The target is Rab-like protein 2A: MAGDRNRHCELEQEKYDTHENVKIICLGDSAVGKSKLMERFLMDGFQPQQLSTYALTLYKHTATVDGKTILVDFWDTAGQERFQSMHASYYHKAHACIMVFDVQRKITYKNLGTWYAELREFRPEIPCILVANKIDADIQMTQKNFSFAKKFSLPLYFVSAADGTNVVKLFNDAIRLAVAYKESSQDFMDEVLQELENFKLEQKEEDTSGQEQSDTTKSPSPS

The starting design is a 63-residue helical minibinder: RTLEEAEERIEALAARAADDPEILEQILRLLRRLMRRYRGNPERYRLVRRIYRIFERARRRRQ

Predicted structure:
């Protein structure tokens, strides 16, 4: 009775069975340790996938958030990094950003303004976490105030990829922020859609009223 | 519901609204009110503005 419809529904279910997915992008100058942070967090699950000619690396991870399985795509510019701004596709549909600087290299901190401006040009509202990496080389940097974080109200994490300090906390918190952002965006869009659906757009003038008897002949729902 | 599924339903609503100019104008008024309400929230403002442009394009195609 519904063989072809079942195949179509199964294809739609396969798309939905890909599960909720969040995209988290990494920003920051080359050699600030973005890839090493990722490697440290993923450990045995570290399986970088090079994406095309853009020198992008995709890392896939599976997390549990509030009892739900979340598929996490981390995007990074590992390998040969460029001075040019990122392609728009890097930012597309990102749900959170991890922006990294090296506590030993002031220029990587000074460049955050450029990275942040580009981020907000493409993704004005996603959560962004500021990360001060390589604190193992100078732990006193954890005592400093980094005004960039205060100016933009960014959470600031002091981490070390080398010894693992705060790495798991950083990534788990980034995943939670990404999930919360995505759910809030979906909820808002659903609210707008519901308001739009309150309009009676499919009302036909007299055609529907003139054909009421045909509706009764369709009452035997196949159910 | 995914964001893509919601957008697809909004596109379908806009296509249907093109056949009813009075309802289309009511929808455009609602969306303008939502853009004013969310002026302080850039992401929501831009989402509503994107929806507004979908319905505005549907109105232009009727002309």
């Amino acid at each position: 009775m519904a063989g072809d419809r079942n195949r179509h529904c199964e294809l739609e279910q396969e798309k939905y069975d890909t599960h909720e997915n969040v995209k988290i992008i990494c920003l920051g100058d080359s050699a600030v340790g973005k890839s090493k942070l990722m490697e440290r967090f993923l450990m045995d699950g570290f399986q970088p996938q090079q994406l095309s000619t853009y020198a992008l690396t995709l890392y896939k991870h599976t997390a549990t958030v509030d009892g739900k399985t979340i598929l996490v795509d981390f995007w990074d510019t590992a390998g040969q990094e460029r001075f040019q701004s990122m392609h728009a596709s890097y930012y597309h549909k990102a749900h959170a950003c991890i922006m990294v600087f090296d506590v030993q290299r002031k220029i990587t901190y000074k460049n955050l303004g450029t990275w942040y401006a580009e981020l907000r040009e493409f993704r004005p509202e996603i959560p962004c976490i500021l990360v001060a990496n390589k604190i193992d080389a100078d732990i006193q940097m954890t005592q400093k105030n980094f005004s960039f974080a205060k100016k933009f109200s960014l959470p600031l994490y002091f981490v070390s990829a080398a010894d693992g300090t705060n790495v798991v906390k950083l990534f788990n918190d980034a995943i939670r922020l990404a999930v919360a952002y995505k759910e809030s965006s979906q909820d808002f869009m659903d609210e707008v859609l519901q308001e739009l659906e309150n309009f009676k757009l499919e009302q036909k003038e007299e055609d529907t009223s003139g054909q009421e008897q045909s509706d009764t002949t369709k009452s035997p729902s196949p159910s | 519901r995914t964001l893509e599924e919601a957008e697809e339903r909004i596109e379908a609503l806009a296509a249907r609204a093109a056949d009813d100019p009075e309802i289309l104008e009511q929808i455009l008024r609602l969306l303008r009110r939502l853009m004013r309400r969310y002026r302080g929230n850039p992401e929501r403002y831009r989402l509503v503005r994107r929806i507004y442009r979908i319905f505005e394009r549907a109105r232009r195609r009727r002309q």

The site centres on a helical stretch of the target, where nonpolar F188, M189, V192 and L196 follow Y181, S184 and S185. Nearby loops supply K93, R123, P124, E125 and F199. All structures and changes in binding described here come from computation, not experiment. Each variant carries one mutation in the template, meaning the best binder so far.

## Variant 1: R to Y at position 46

Binder R46 lies in helix 3. Its contacts are uncertain, because the starting design cannot be placed reliably on the target. Computed binding goes up sharply, and this variant becomes the template. Y46 rests against target P124. An aromatic ring pairs well with a proline ring, which may help anchor the binder.

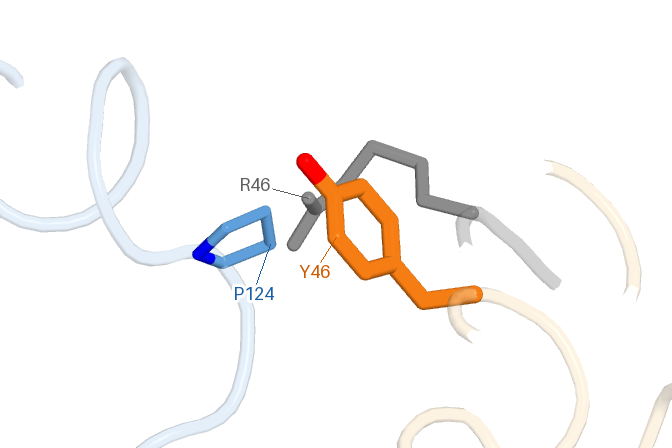
R to Y at position 46, with the old side chain in gray, the new one in orange and target P124 in blue. These views use one predicted model apiece and draw its polar contacts as dashes; the text follows the consensus of the predictions, so the two can differ.

## Variant 2: R to K at position 37

Binder R37, in helix 2, only grazes target S221. Predicted binding is essentially unchanged, and the template keeps R37. The lysine finds no lasting partner, and binder I10 loses contact with target M189. The position is probably too peripheral for this conservative swap to matter.

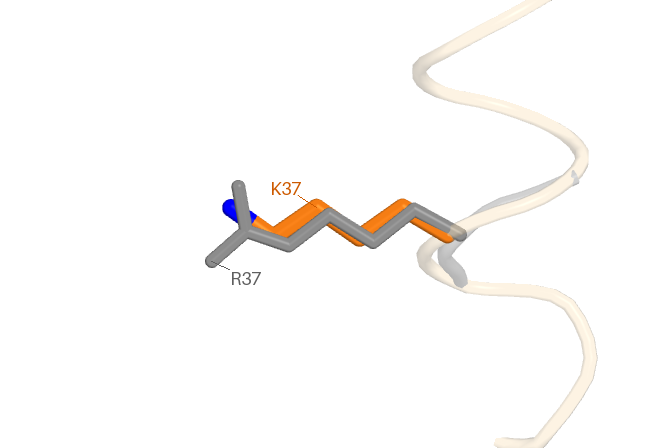
R to K at position 37, with the old binder overlaid on the new pose and no target residue near enough to draw.

## Variant 3: Y to F at position 38

In helix 2, binder Y38 leans on target F188. The variant is about level by the score, so Y38 stays. Phenylalanine keeps the F188 contact, while binder Y46 gains one with target E125. The ring seems sufficient here without the hydroxyl.

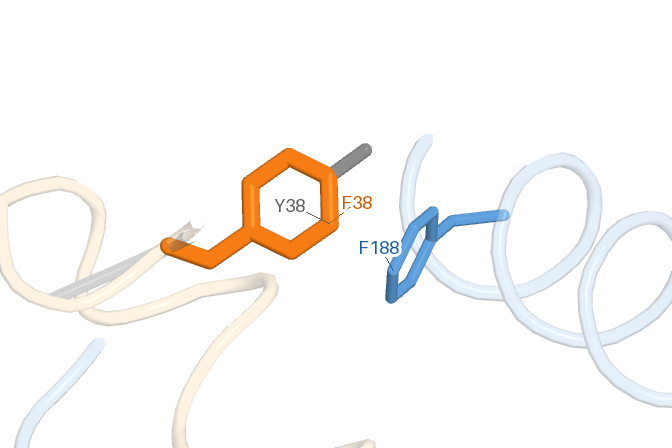
Y to F at position 38 beside target F188, with the old binder overlaid on the new pose.

## Variant 4: F to W at position 55

Binder F55, in helix 3, sits against target L196. The mutation is predicted to impair binding and is dropped. W55 only brushes L196, suggesting that the larger ring fits poorly. Gains elsewhere do not compensate: binder I10 and Y46 reach target L193 and E125, respectively, and binder Q26 hydrogen-bonds to target Q203.

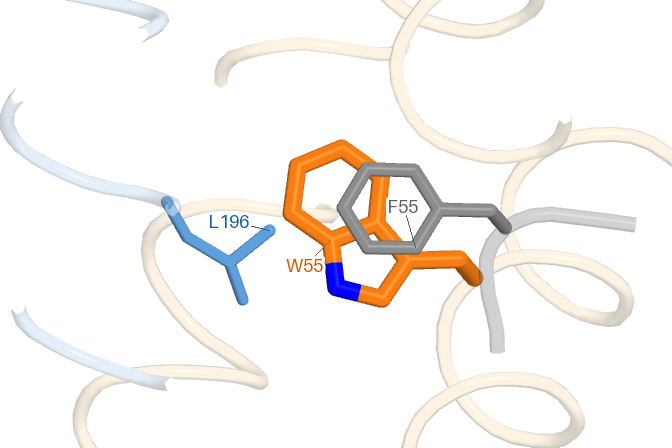
F to W at position 55 beside target L196.

## Variant 5: I to M at position 27

From helix 2, binder I27 contacts target L196 and F199. This variant comes out far behind in the prediction, and I27 stays. Methionine keeps L196 but loses F199, and the binder shifts. Contacts form elsewhere, including binder L31 with target L196, but binder A6 leaves target M189 and binder E43 loses hydrogen bonds to target S184 and the S185 backbone. The branched isoleucine may seat the helix in a way that flexible methionine cannot.

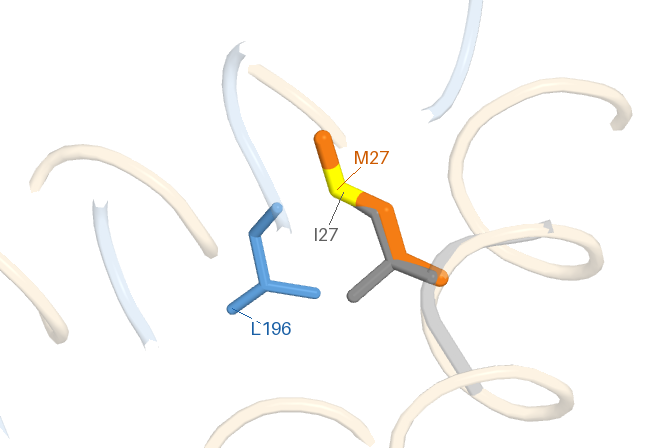
I to M at position 27 beside target L196, with the old binder overlaid on the new pose.

## Variant 6: E to M at position 43

Binder E43, in helix 3, touches target Y181 and hydrogen-bonds to S184 and S185. The mutation is expected to enhance affinity and joins Y46 in the template. M43 lies against target E125, Y181, S184 and S185, and binder Y46 also reaches E125. A likely explanation is that burying an uncharged side chain costs less than burying glutamate near E125, outweighing the lost hydrogen bonds.

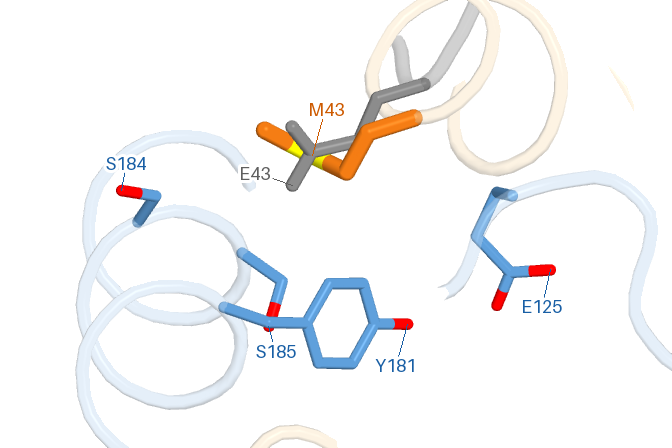
E to M at position 43 among target E125, Y181, S184 and S185.

## Variant 7: I to K at position 23

Binder I23, in helix 2, meets target F199 and L201. Computed binding holds about steady, leaving the template unchanged. In a shifted pose, K23 lies along target F199 and K200 and hydrogen-bonds to the K200 backbone, while binder L13 reaches target E197. These gains may simply offset the loss of L201.

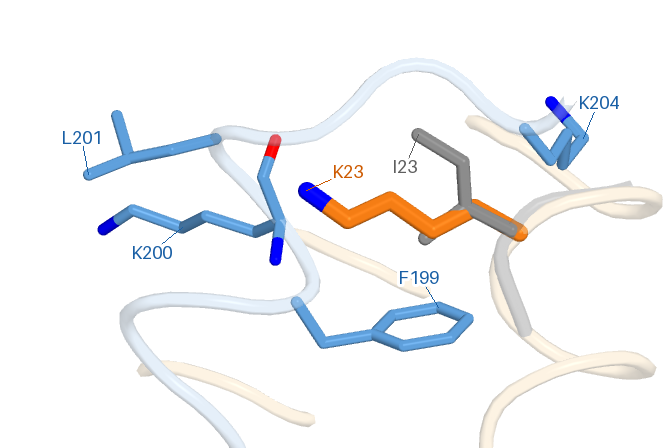
I to K at position 23 near target F199, K200, L201 and K204, with the old binder overlaid on the new pose.

## Variant 8: L to W at position 31

Binder L31, also in helix 2, makes glancing contact with target V192 and L196. The prediction is roughly a tie, and L31 is retained. Tryptophan presses more fully against both residues, and binder I10 and L13 gain contacts, but binder Q26 leaves target F199. The added bulk appears to rearrange the packing without a net benefit.

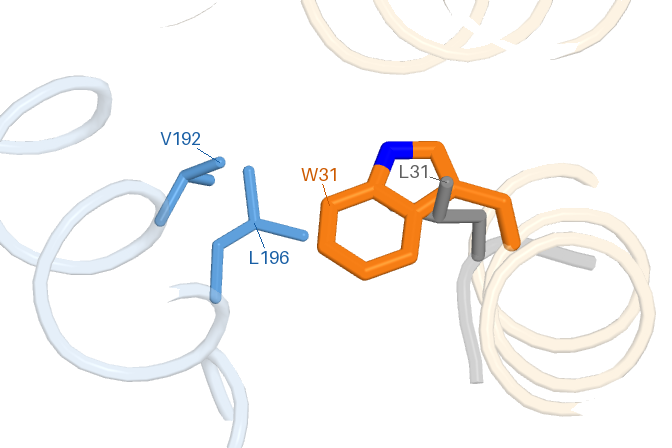
L to W at position 31 beside target V192 and L196.

## Variant 9: E to P at position 4

Early in helix 1, binder E4 lies against target K93 and forms a salt bridge with it. The variant is inferior by the score and is set aside. P4 has no stable target contact. Losing K93 altogether is a plausible cause, though proline may also alter the start of the helix.

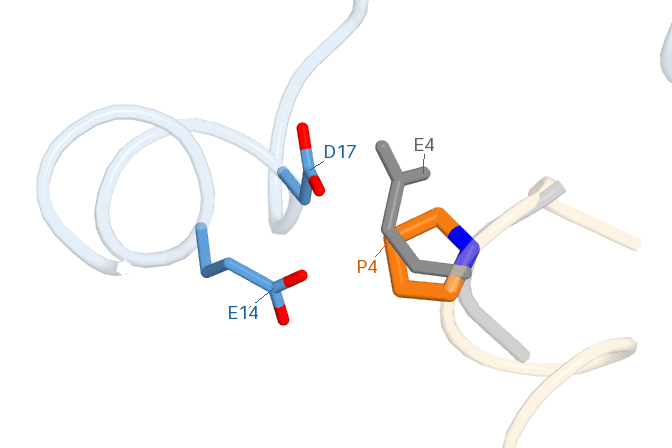
E to P at position 4 near target E14 and D17, with the old binder overlaid on the new pose.

## Variant 10: T to Q at position 2

Binder T2, in the loop before helix 1, skims target T18 and Q186. Computed binding goes down, so T2 stays. Glutamine settles against Q186, but binder L3 loses its contacts with target S185 and Q186. The longer side chain may gain its contact at the expense of a more useful neighbour.

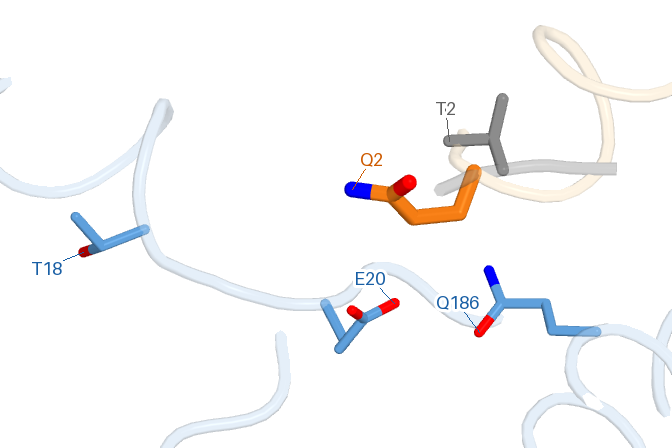
T to Q at position 2 near target T18, E20 and Q186.

## Variant 11: D to N at position 20

Binder D20 sits in the loop between helices 1 and 2, with no persistent target contact. Expected affinity hardly moves, and the mutation is not kept. N20 is likewise unengaged, although binder L13 reaches target L201. The charge here seems unimportant to the interface.

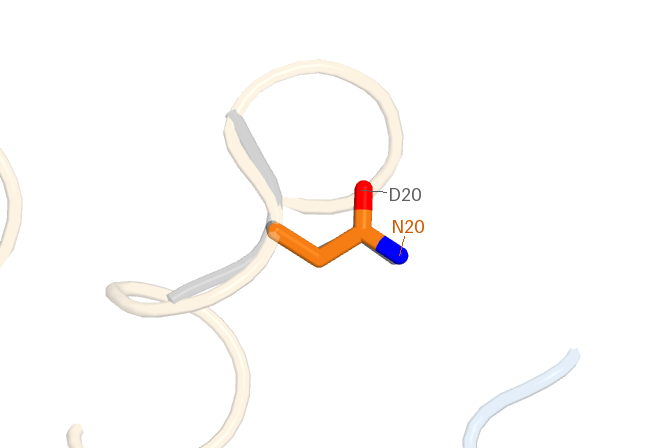
D to N at position 20, with the old binder overlaid on the new pose and no target residue near enough to draw.

## Variant 12: M to R at position 43

The template's M43 contacts target E125, Y181, S184 and S185. The mutation is predicted to impair binding severely, and M43 remains. Arginine touches E125 and Y181 but loses both serines and forms no salt bridge. Binder Y46 also leaves target E125, and binder E4 no longer packs against target K93. With both glutamate and arginine trailing methionine, this patch appears to prefer an uncharged side chain.

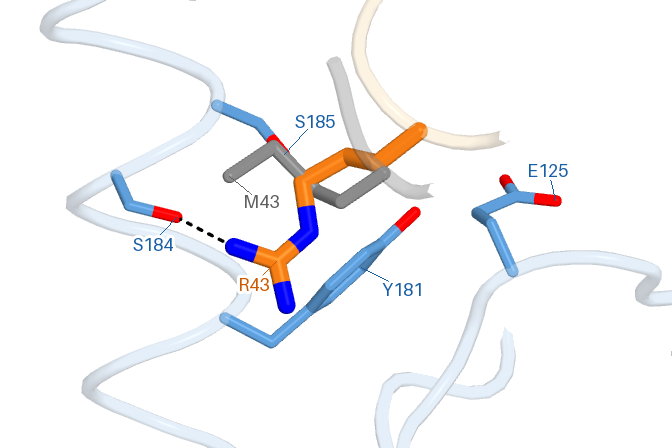
M to R at position 43 among target E125, Y181, S184 and S185.

## Variant 13: L to R at position 47

Binder L47, in helix 3, nestles against target S185, F188 and M189. The change is expected to reduce affinity and is discarded. R47 keeps F188 and M189 and hydrogen-bonds to target Y181, but sits near target R123, while binder M43 loses target E125. Repulsion from R123 and a charge on a nonpolar surface probably outweigh the new bond.

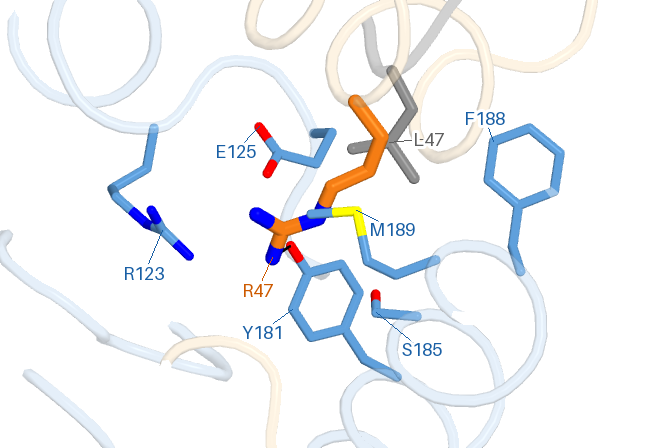
L to R at position 47 among target R123, E125, Y181, S185, F188 and M189.

## Variant 14: P to R at position 42

Near the start of helix 3, binder P42 lightly touches target P124 and E125. The variant comes out ahead in the prediction and becomes the template. R42 extends along target R120 and E125 and hydrogen-bonds to the P124 backbone. Binder R50 gains a salt bridge with target E125.

These gains apparently outweigh several costs. Binder R42 and R50 approach the like charges of target R120 and R123, respectively, binder E4 loses its salt bridge with target K93, and binder M43 leaves E125.

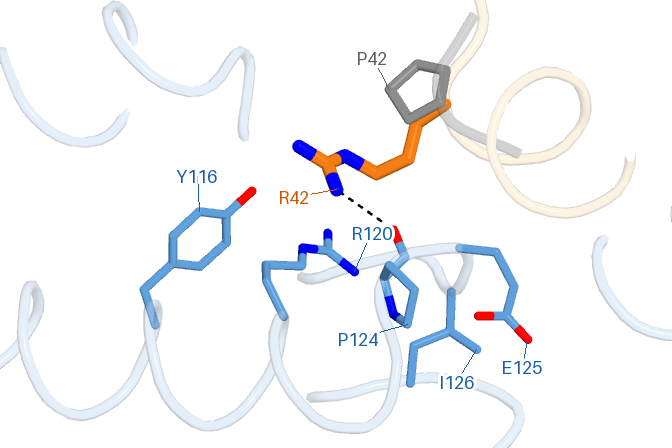
P to R at position 42 near target Y116, R120, P124, E125 and I126.

## Variant 15: E to D at position 4

Binder E4 now touches target K93 without a salt bridge. The score is about the same, so E4 stays. Aspartate restores the bridge, which suggests that this ion pair adds little over the contact glutamate already makes.

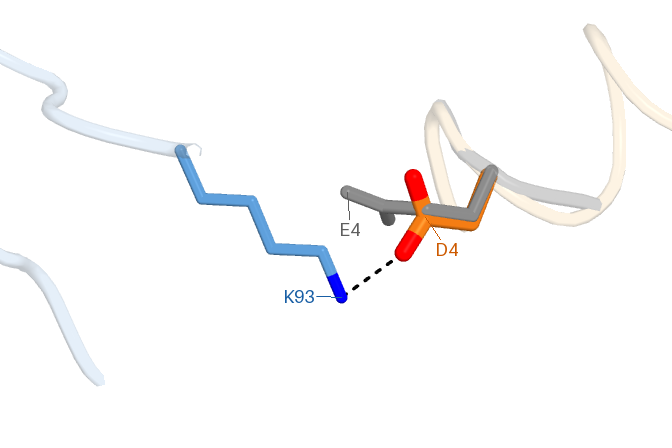
E to D at position 4 beside target K93.

## Variant 16: R to K at position 16

Binder R16, in helix 1, just reaches target K204. No clear change in binding is predicted, and the template stands. Lysine keeps the charge but has no steady partner, so the original marginal contact probably contributes little.

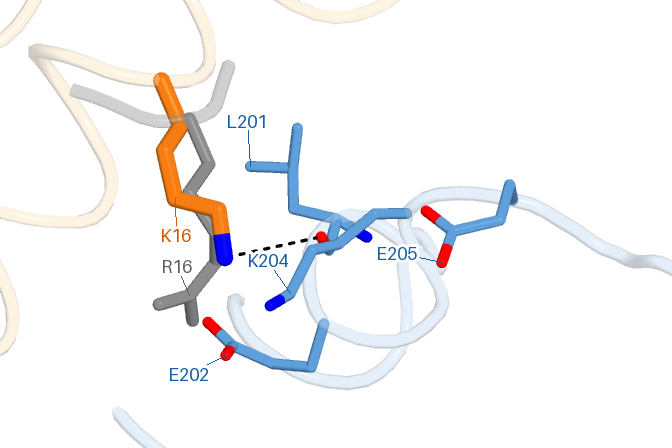
R to K at position 16 near target L201, E202, K204 and E205.

## Variant 17: L to N at position 30

Binder L30, in helix 2, rests against target E195. Computed binding stays roughly level, and L30 is kept. Asparagine loses the contact with no evident penalty, perhaps because a leucine gains little from lying beside a charged residue.

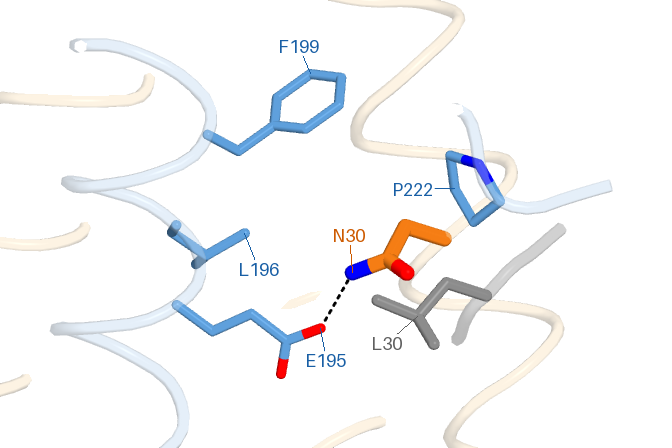
L to N at position 30 near target E195, L196, F199 and P222.

## The resulting design

Variant 14 is the overall best, carrying R to Y at position 46, E to M at position 43 and P to R at position 42. It is far superior to the start by the score, and its interface is modelled with confidence.

Its sequence is: RTLEEAEERIEALAARAADDPEILEQILRLLRRLMRRYRGNRMRYYLVRRIYRIFERARRRRQ

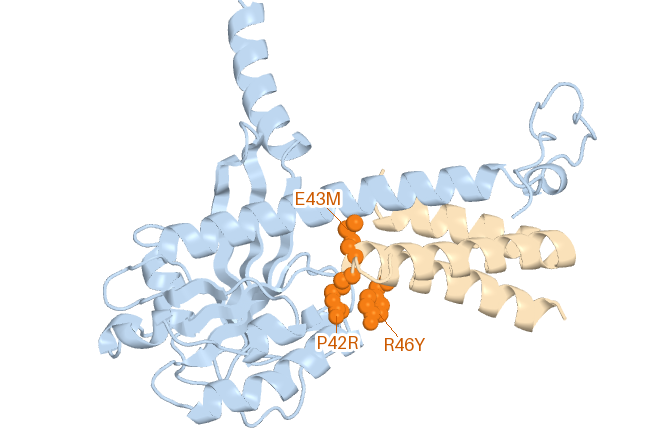
The whole final complex, with the target in pale blue, the binder in pale orange and side chains that differ from the start as orange spheres.

## What this target wants

The predictions favor nonpolar cover along the target's helical face. Binder L3, Y38, L47, V48 and I51 together cover target F188, M189 and V192, while binder L13, I27 and F55 meet target L196. Among the positions tested, they favor branched isoleucine at 27, leucine at 47 and phenylalanine over tryptophan at 55, with either tyrosine or phenylalanine at 38.

The predicted gains all arise in binder helix 3: an aromatic ring at 46 against target P124, uncharged methionine at 43 against target Y181, S184 and S185, and arginine at 42 reaching the P124 backbone.

The predictions argue against a charge at binder position 43, arginine at 47, methionine at 27, proline at 4 and glutamine at 2. They are indifferent to conservative swaps at peripheral positions 16, 20 and 37, and they often favor preserving the existing fit over adding bulk or a hydrogen bond.